Substitutions in a nanobody modelled against an AMP-binding enzyme C-terminal domain

The target was an AMP-binding enzyme C-terminal domain-containing protein from an Actinomycetota bacterium. The site was a patch of largely hydrophobic strand and loop residues beside a helix, with charged side chains at its margins. All structures and outcomes were computed, so each comparison is an in silico prediction of binding rather than a measurement.

Target sequence: MAHVDTDGFVWIEGRAGDVINRGGNKIFPGDVEEVLRLSPAVRDAAVVGAPDSRLGEVPVAFFTGRSVGAGDLERLCRDNLVPYKVPVAFHHVGELPRNEAGKVVRADLVSRVSSAEG

Starting nanobody: QVQLVESGGGSVQAGGSLRLSCAASGYTSSLRTMGWFRQAPGKEREGVAALYTDDGITYYADSVKGRFTVSLDNAKNTVYLQMNSLKPEDTALYYCAATTLYLVEFDRQSFYDYWGQGTQVTVSA

Structure prediction before any mutation:
């Protein structure tokens, strides 16, 4: 397991398993998360794949920090990302679920968005 | 935790207008997107319009743009759908829906947590 933390070059634990496949377009959550952190209102962000019956998965963002209009975050993403990487939803939460090592537990976030598929 | 009750449906001739209301009650302060869906007989339910409850950004289906307007009265926790220039193809059961998420793709039904019972709109030629 290798982890290299460099801006714009994300080597994160579980990277291959975290990839969001939106209708054949691969989305690395870190690419979107880095854009979200450009907002001064965003303290922390995590992007996960939500199940989608037509596309397989779609990106959903969770963020912590100050309340900010979702239009501002959407515009930030559209200005800095190709269209298929733009999240379809934003969830403002108080905190992200983290394990004892301090890593975001993406499975918990996935289950929160997956329950809507029912 | 949240209840949605639609009203304002009815019968109208083509070219007419109706205004639908959706009163929200319960723990409504957490809601971020509220909107309207419709289902005609034999068709899948489709998104019509939605808005963000905090900044008022609105979204519309192409088939209703310029004819329908969604709006929110925060004091009453009530979302409205003003439907003008109604056509027979607008005939459907109209549902109010809400979620705690900011939905960029407002027509994703599976992301809405709360639904009303629906109110019928019938537009005759």
């Amino acid at each position: 397991m290798a982890h290299v933390d460099t801006d714009g070059f994300v080597w994160i634990e579980g990277r291959a398993g975290d990839v969001i496949n939106r209708g054949g377009n691969k989305i690395f959550p870190g690419d979107v998360e880095e854009v979200l952190r450009l907002s001064p209102a965003v303290r922390d962000a995590a992007v996960v794949g939500a199940p989608d019956s037509r596309l397989g998965e779609v990106p959903v963002a969770f963020f912590t920090g100050r309340s900010v209009g979702a239009g501002d975050l959407e515009r930030l993403c559209r200005d800095n990302l190709v269209p298929y990487k733009v999240p379809v939803a934003f969830h403002h939460v108080g905190e992200l679920p983290r394990n004892e090592a301090g890593k975001v537990v993406r499975a918990d976030l996935v289950s929160r968005v997956s329950s809507a598929e029912g | 935790q949240v209840q949605l009750v639609e009203s304002g449906g009815g019968s109208v001739q083509a070219g007419g207008s109706l205004r639908l209301s959706c009163a929200a009650s319960g723990y409504t302060s957490s809601l971020r997107t509220m909107g309207w869906f419709r289902q005609a007989p034999g068709k899948e339910r489709e998104g019509v319009a939605a808005l963000y409850t905090d900044d008022g950004i609105t979204y519309y289906a192409d088939s209703v743009k310029g004819r329908f307007t969604v709006s929110l009265d925060n004091a009453k926790n009530t979302v409205y759908l003003q439907m003008n220039s109604l056509k027979p193809e607008d005939t459907a059961l109209y549902y109010c829906a809400a979620t705690t998420l900011y939905l960029v793709e407002f027509d994703r039904q599976s992301f809405y947590d709360y639904w009303g019972q629906g109110t019928q709109v019938t537009v005759s030629a």

Residues were numbered sequentially along each chain, not by an antibody scheme. The starting design, which served as the first running best, met the target through CDR2 and CDR3.

The first variant was D54N/E105G/S110H. In CDR3, Glu105 had formed a salt bridge with target Arg22 and a backbone hydrogen bond with Val88, while Ser110 grazed target Ala116 and Glu117. Asp54 in CDR2 brushed target Gly69. The variant underperformed heavily in silico and could not be placed reliably. Losing the salt bridge to a flexible glycine was a plausible cause, though not an isolated one.

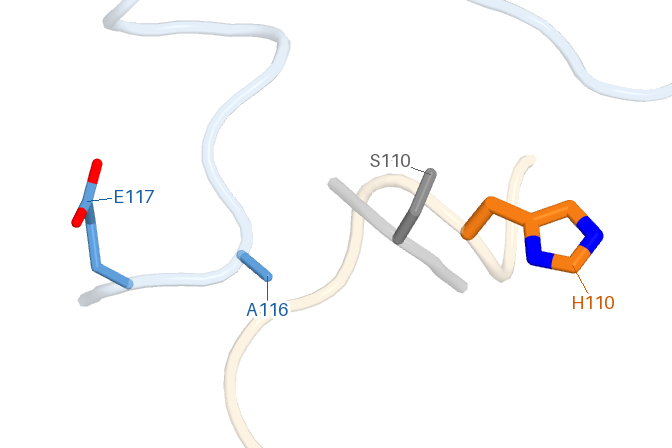
S110H near target Ala116 and Glu117, with the old side chain in gray, the new one in orange and target residues in blue. These views use one predicted model apiece and draw its polar contacts as dashes; the description keeps to bonds found in a majority of the models.

Y52K/L101S/Y102K replaced Tyr52 in CDR2, which rested on target Ala70, and two CDR3 residues. Leu101 had touched target His91, and Tyr102 had lain against target Ala70 and Phe90, hydrogen bonding to the latter backbone to backbone. The variant underperformed by a wide margin, with no dependable binding mode predicted. Polar and charged side chains probably suited this largely nonpolar surface poorly.

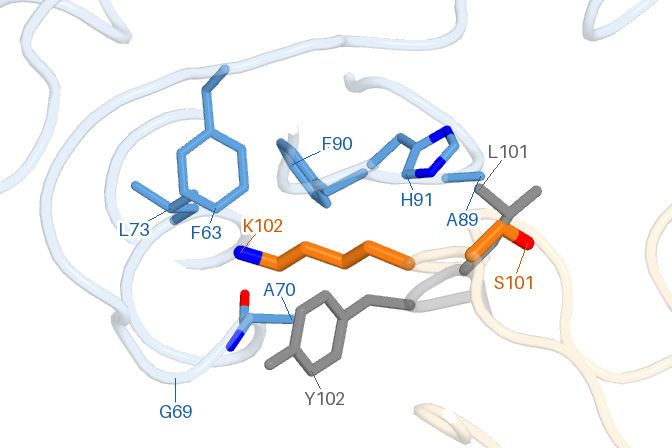
Y102K and L101S, laid onto the earlier pose, near target Ala70, Phe90 and His91.

Y59F/Y102R removed the CDR2 hydroxyl that hydrogen bonded to target Glu74 and put arginine at the Ala70 and Phe90 contact. It also fell far short in silico, and its placement was uncertain. Either the lost bond or the new charge could have been responsible.

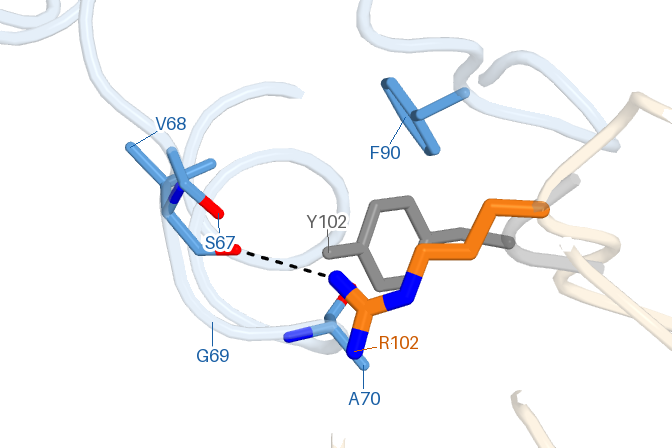
Y102R near target Val68, Ala70 and Phe90.

Y102N changed only the tyrosine lying against target Ala70 and Phe90. This variant underperformed severely, leaving no credible complex. Asparagine could in principle keep the backbone hydrogen bond, so the result suggested that the position also needed a nonpolar side chain.

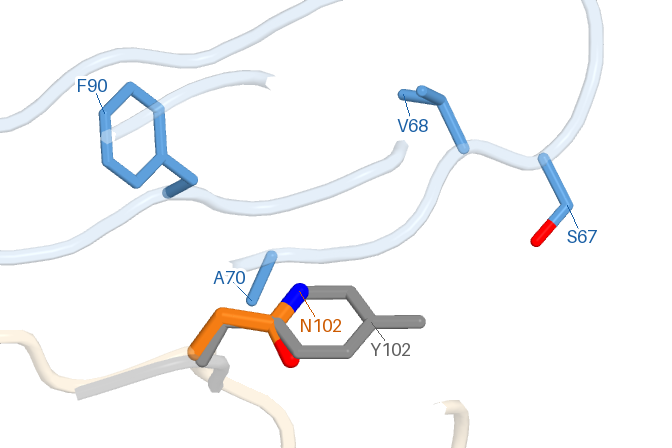
Y102N near target Val68, Ala70 and Phe90.

R108Q/F111Y altered two CDR3 residues. Arg108 had formed a salt bridge with target Asp52 and leaned on Val58 and Val88, close to the like charge of target Arg22. Phe111 had covered target Ala50, Val60, Val88 and Ala89. The variant underperformed in silico. Gln108 made no lasting contact, while Tyr111 hydrogen bonded to target Asp52 and retained only Val88 as a packing partner. Binder Tyr59 newly packed against target Glu74, but the gains apparently did not repay the lost salt bridge and hydrophobic cover.

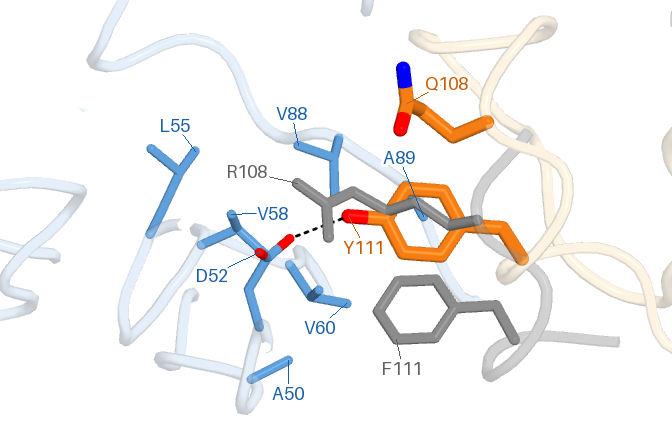
F111Y and R108Q near target Asp52, Val58, Val60 and Val88.

L103G removed a CDR3 side chain that only skimmed target Val88 and Ala89. The variant underperformed sharply and had no reliable position on the target. Such light contacts did not explain the loss, but glycine may have loosened the loop between residues 102 and 104, both of which bonded to the target's backbone.

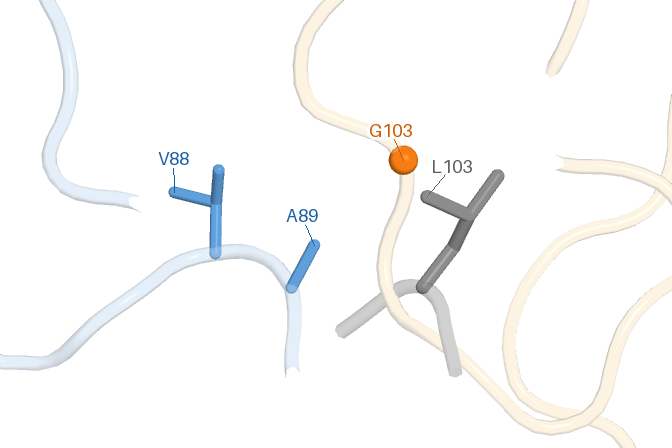
L103G near target Val88 and Ala89.

L103V/E105D shortened the same leucine, along with the glutamate paired with target Arg22. Although both substitutions were conservative, the variant greatly underperformed in silico, and no convincing complex emerged. Aspartate may have been too short to reach the arginine, or the branched valine may have altered the loop.

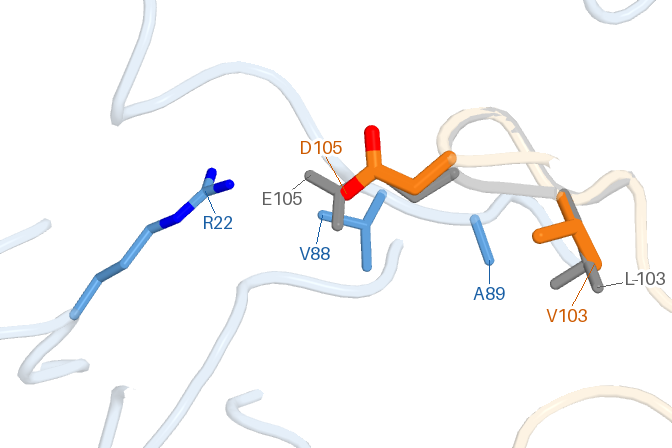
E105D and L103V near target Arg22, Val88 and Ala89.

Y102G/E105D removed the ring on target Ala70 and Phe90 and again shortened the partner of target Arg22. Predicted performance dropped far below the running best, with the pose unresolved. This fitted a need for nonpolar bulk at position 102, although E105D confounded the comparison.

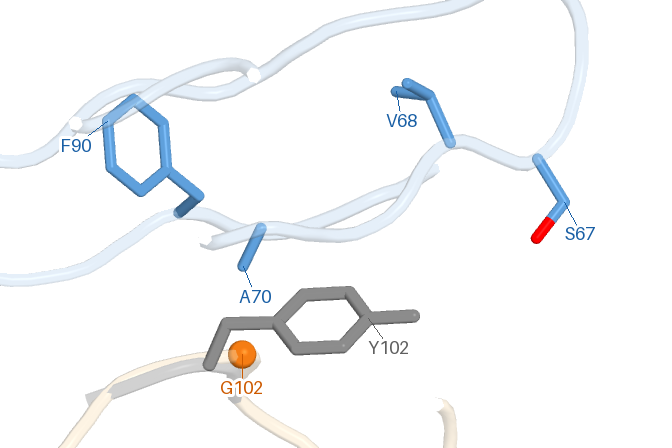
Y102G, laid onto the earlier pose, near target Ala70 and Phe90.

R108P replaced the arginine that bridged to target Asp52 and lay on Val58 and Val88. It underperformed heavily and could not be positioned with confidence. Proline both removed the charge and restricted the backbone, and either effect could have unsettled CDR3.

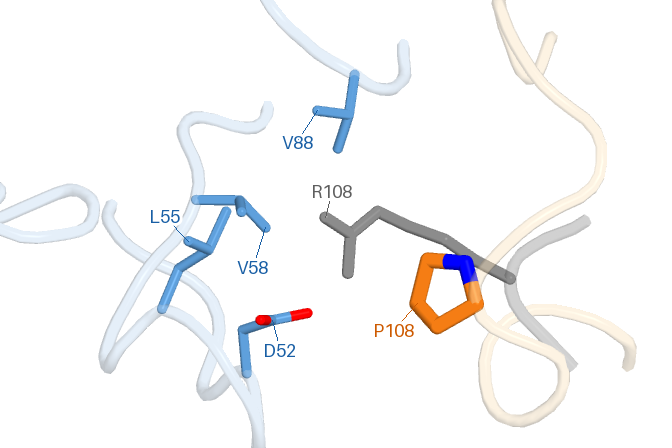
R108P, laid onto the earlier pose, near target Asp52, Val58 and Val88.

Y52K/F111Y changed the tyrosine on target Ala70 and the phenylalanine over target Ala50, Val60, Val88 and Ala89. The variant roughly matched the running best in silico and was not carried forward. Lys52 formed a salt bridge with target Glu74, Tyr111 kept its ring's contacts except Ala50, and binder Tyr102 reached target Phe63. Unless their effects cancelled here, these two substitutions were probably not the main liabilities in the earlier variants containing them.

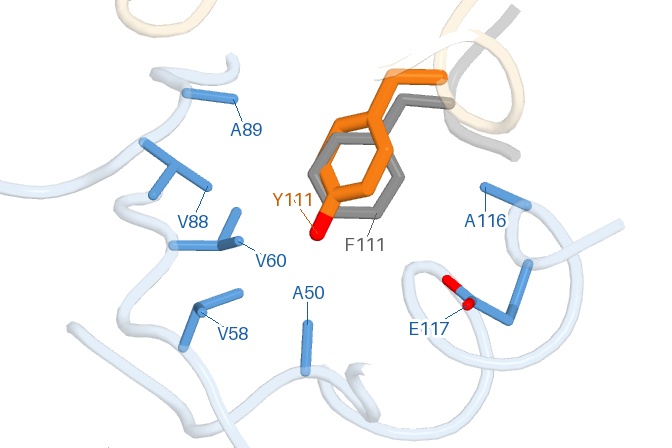
F111Y near target Ala50, Val60, Val88 and Ala89.

D55R/V104R/R108Q changed Asp55 in CDR2, which lightly touched target Gly69, Ala70 and Gly71, as well as the arginine paired with target Asp52. It also replaced Val104 in CDR3, which had nestled against target Glu74, Val88 and Phe90 and shared a backbone hydrogen bond with Val88. The variant underperformed by a large margin and lacked a trustworthy pose. Arginine may have been too large for the valine's space, compounding the lost salt bridge.

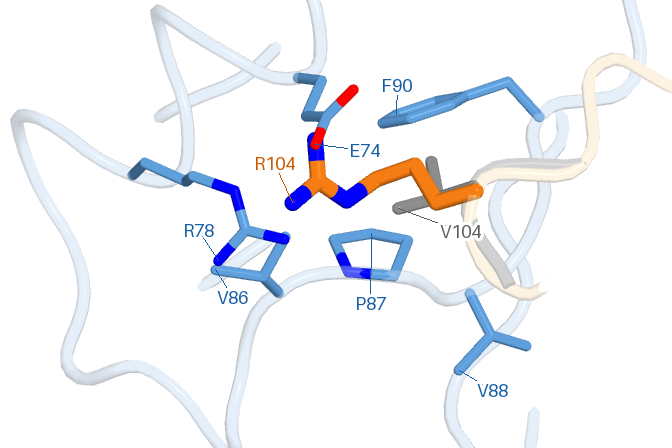
V104R, laid onto the earlier pose, near target Glu74, Arg78, Val88 and Phe90.

Y102L/V104T altered the two residues whose backbones bonded to target Phe90 and Val88, and whose side chains both touched Phe90. It outperformed the starting design in silico and became the running best. Leu102 preserved the tyrosine's contacts, and Thr104 preserved the valine's while adding hydrogen bonds to the backbone of target Pro87 and Val88. Elsewhere, binder Tyr52 bonded to target Glu74, Asp55 bonded to the backbone of target Gly71, and Leu103 settled on target Ala89, although Glu105 lost its backbone bond. Threonine plausibly helped by adding a hydroxyl within a valine-like shape, but neither substitution was tested alone.

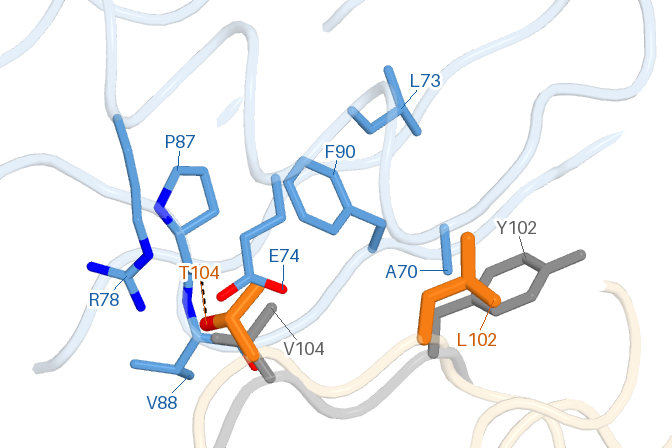
V104T and Y102L near target Ala70, Glu74, Pro87, Val88 and Phe90.

I57P/L101N/T104N replaced Ile57 in CDR2, which grazed target Gly71, Leu101, now against target Ala89 and His91, and the threonine bonded to target Pro87 and Val88. The variant fell far behind the running best in silico, with no secure placement. The asparagines probably sacrificed nonpolar contact, and proline may have distorted CDR2.

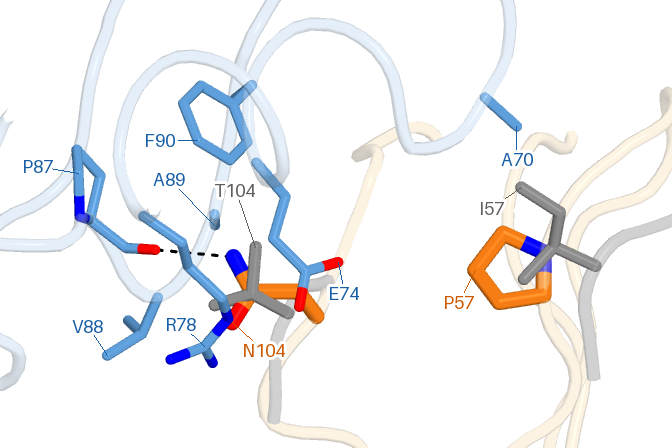
T104N and I57P, with target Ala70, Glu74, Pro87, Val88 and Phe90.

D55T/L101F/L102I changed the aspartate bonded to target Gly71, the leucine on target Ala89 and His91, and the leucine on target Ala70 and Phe90. This variant outperformed the running best in silico and replaced it. Phe101 kept the leucine's contacts and extended to target Val60, Phe62 and Val113. Ile102 retained Ala70 and the backbone bond but no longer packed against Phe90, and Thr55 merely brushed Ala70. Binder Arg32 in CDR1 gained a hydrogen bond to the backbone of target Val68, Thr100 gained one to target His91, and Phe111 reached target Val113. Binder Tyr52 and Tyr59 lost their bonds to target Glu74, and Leu103 its packing against Ala89. The wider hydrophobic reach of Phe101 was the likeliest benefit, though it was not isolated.

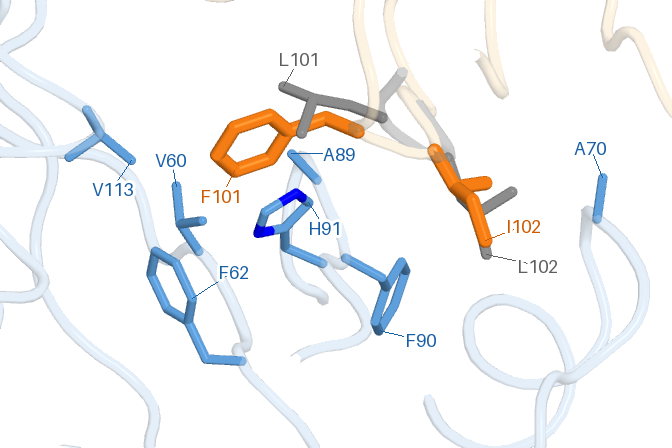
L101F and L102I near target Val60, Phe62, Ala70, Phe90, His91 and Val113.

T55F/T100Q/F111I replaced the threonine beside target Ala70, the CDR3 threonine bonded to target His91, and the phenylalanine spanning target Ala50, Val60, Val88, Ala89 and Val113. It underperformed severely in silico, and no reliable complex was obtained. A disrupted His91 bond, crowding at position 55 and a poor fit of isoleucine were all possible causes.

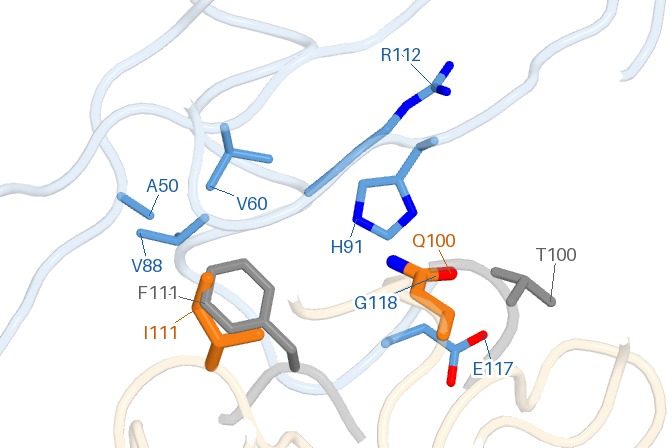
F111I and T100Q near target Val60, Val88, His91 and Arg112.

R108E/F111L reversed the charge facing target Asp52 and exchanged the same broadly packed phenylalanine for leucine. The variant greatly underperformed the running best. Glu108 sat near target Asp52, turning a salt bridge into a likely repulsion, and Leu111 only grazed target Val88 and Ala89.

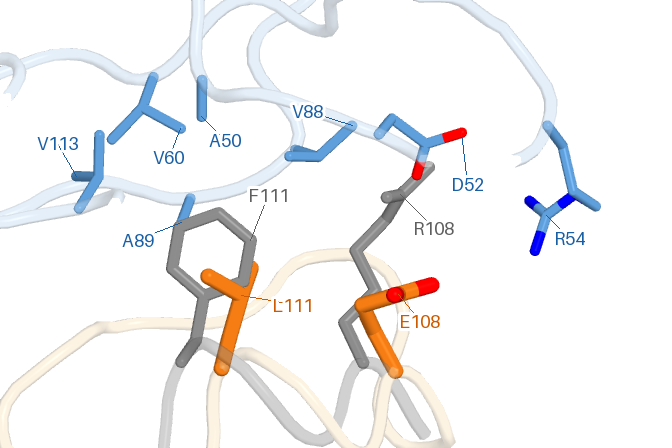
F111L and R108E near target Asp52, Val60, Val88 and Ala89.

F111L was then made alone, removing the ring from target Ala50, Val60, Val88, Ala89 and Val113. It outperformed in silico and became the running best, which implicated R108E in the preceding loss. Leu111 packed only against target Val113, so its contacts did not explain the gain. A smaller side chain may have fitted better alongside binder Phe101, which occupied part of the same surface.

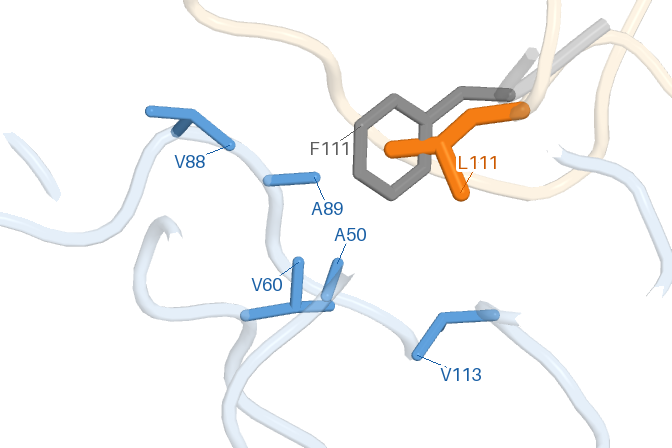
F111L near target Ala50, Val60, Val88, Ala89 and Val113.

R32Q/Y52M/S110R changed the arginine bonded to the backbone of target Val68, the tyrosine on target Ala70, and the serine skimming target Ala116 and Glu117. The variant underperformed in silico and was set aside. Gln32 made no stable contact, Met52 still touched Ala70, Arg110 lay against target Pro51, and Ile102 regained packing with target Phe90. The lost CDR1 hydrogen bond was a reasonable but unproven explanation.

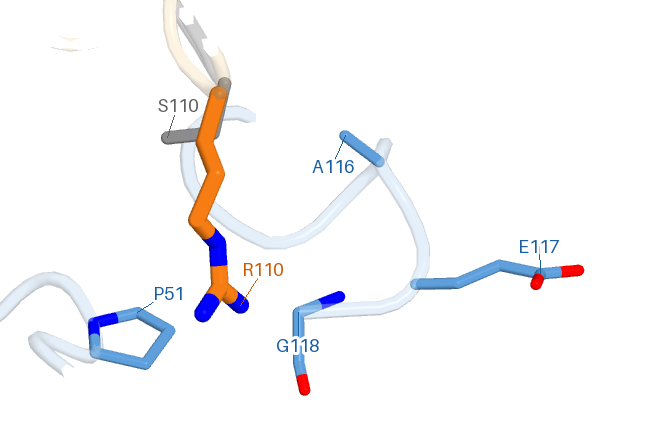
S110R near target Pro51, Ala116 and Glu117.

The best design overall carried D55T/L101F/Y102I/V104T/F111L. It outperformed the starting design by a wide margin in silico, and its interface was predicted with confidence.

Final nanobody: QVQLVESGGGSVQAGGSLRLSCAASGYTSSLRTMGWFRQAPGKEREGVAALYTDTGITYYADSVKGRFTVSLDNAKNTVYLQMNSLKPEDTALYYCAATTFILTEFDRQSLYDYWGQGTQVTVSA

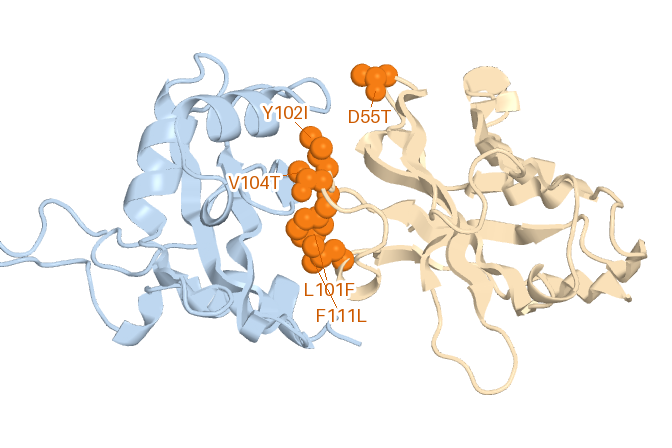
The final complex, with the target in pale blue, the binder in pale orange and side chains that differ from the start as orange spheres.

Overall, the predictions favored a CDR3 held against target Val88 and Phe90 by backbone hydrogen bonds from binder positions 104 and 102. The preferred side chains were phenylalanine at 101, covering the target surface around Val60, Phe62, His91 and Val113, a sizeable nonpolar residue at 102, and threonine at 104 for both packing and hydrogen bonding. Leucine was best retained at 103 and, with Phe101 present, was preferred to phenylalanine at 111. Complementary charges bordered this core, with binder Glu105, Arg108 and Asp113 paired with target Arg22, Asp52 and Arg112, respectively. Binder Arg32, Asp54 and Thr100 added hydrogen bonds to target Val68, Ala70 and His91. The predictions argued against glycine at 103, small polar residues at 102, and proline or an acid at 108. On the weaker evidence of combined substitutions, they also disfavored polar residues at 101, charge at 102, larger side chains at 104 and any shortening of Glu105.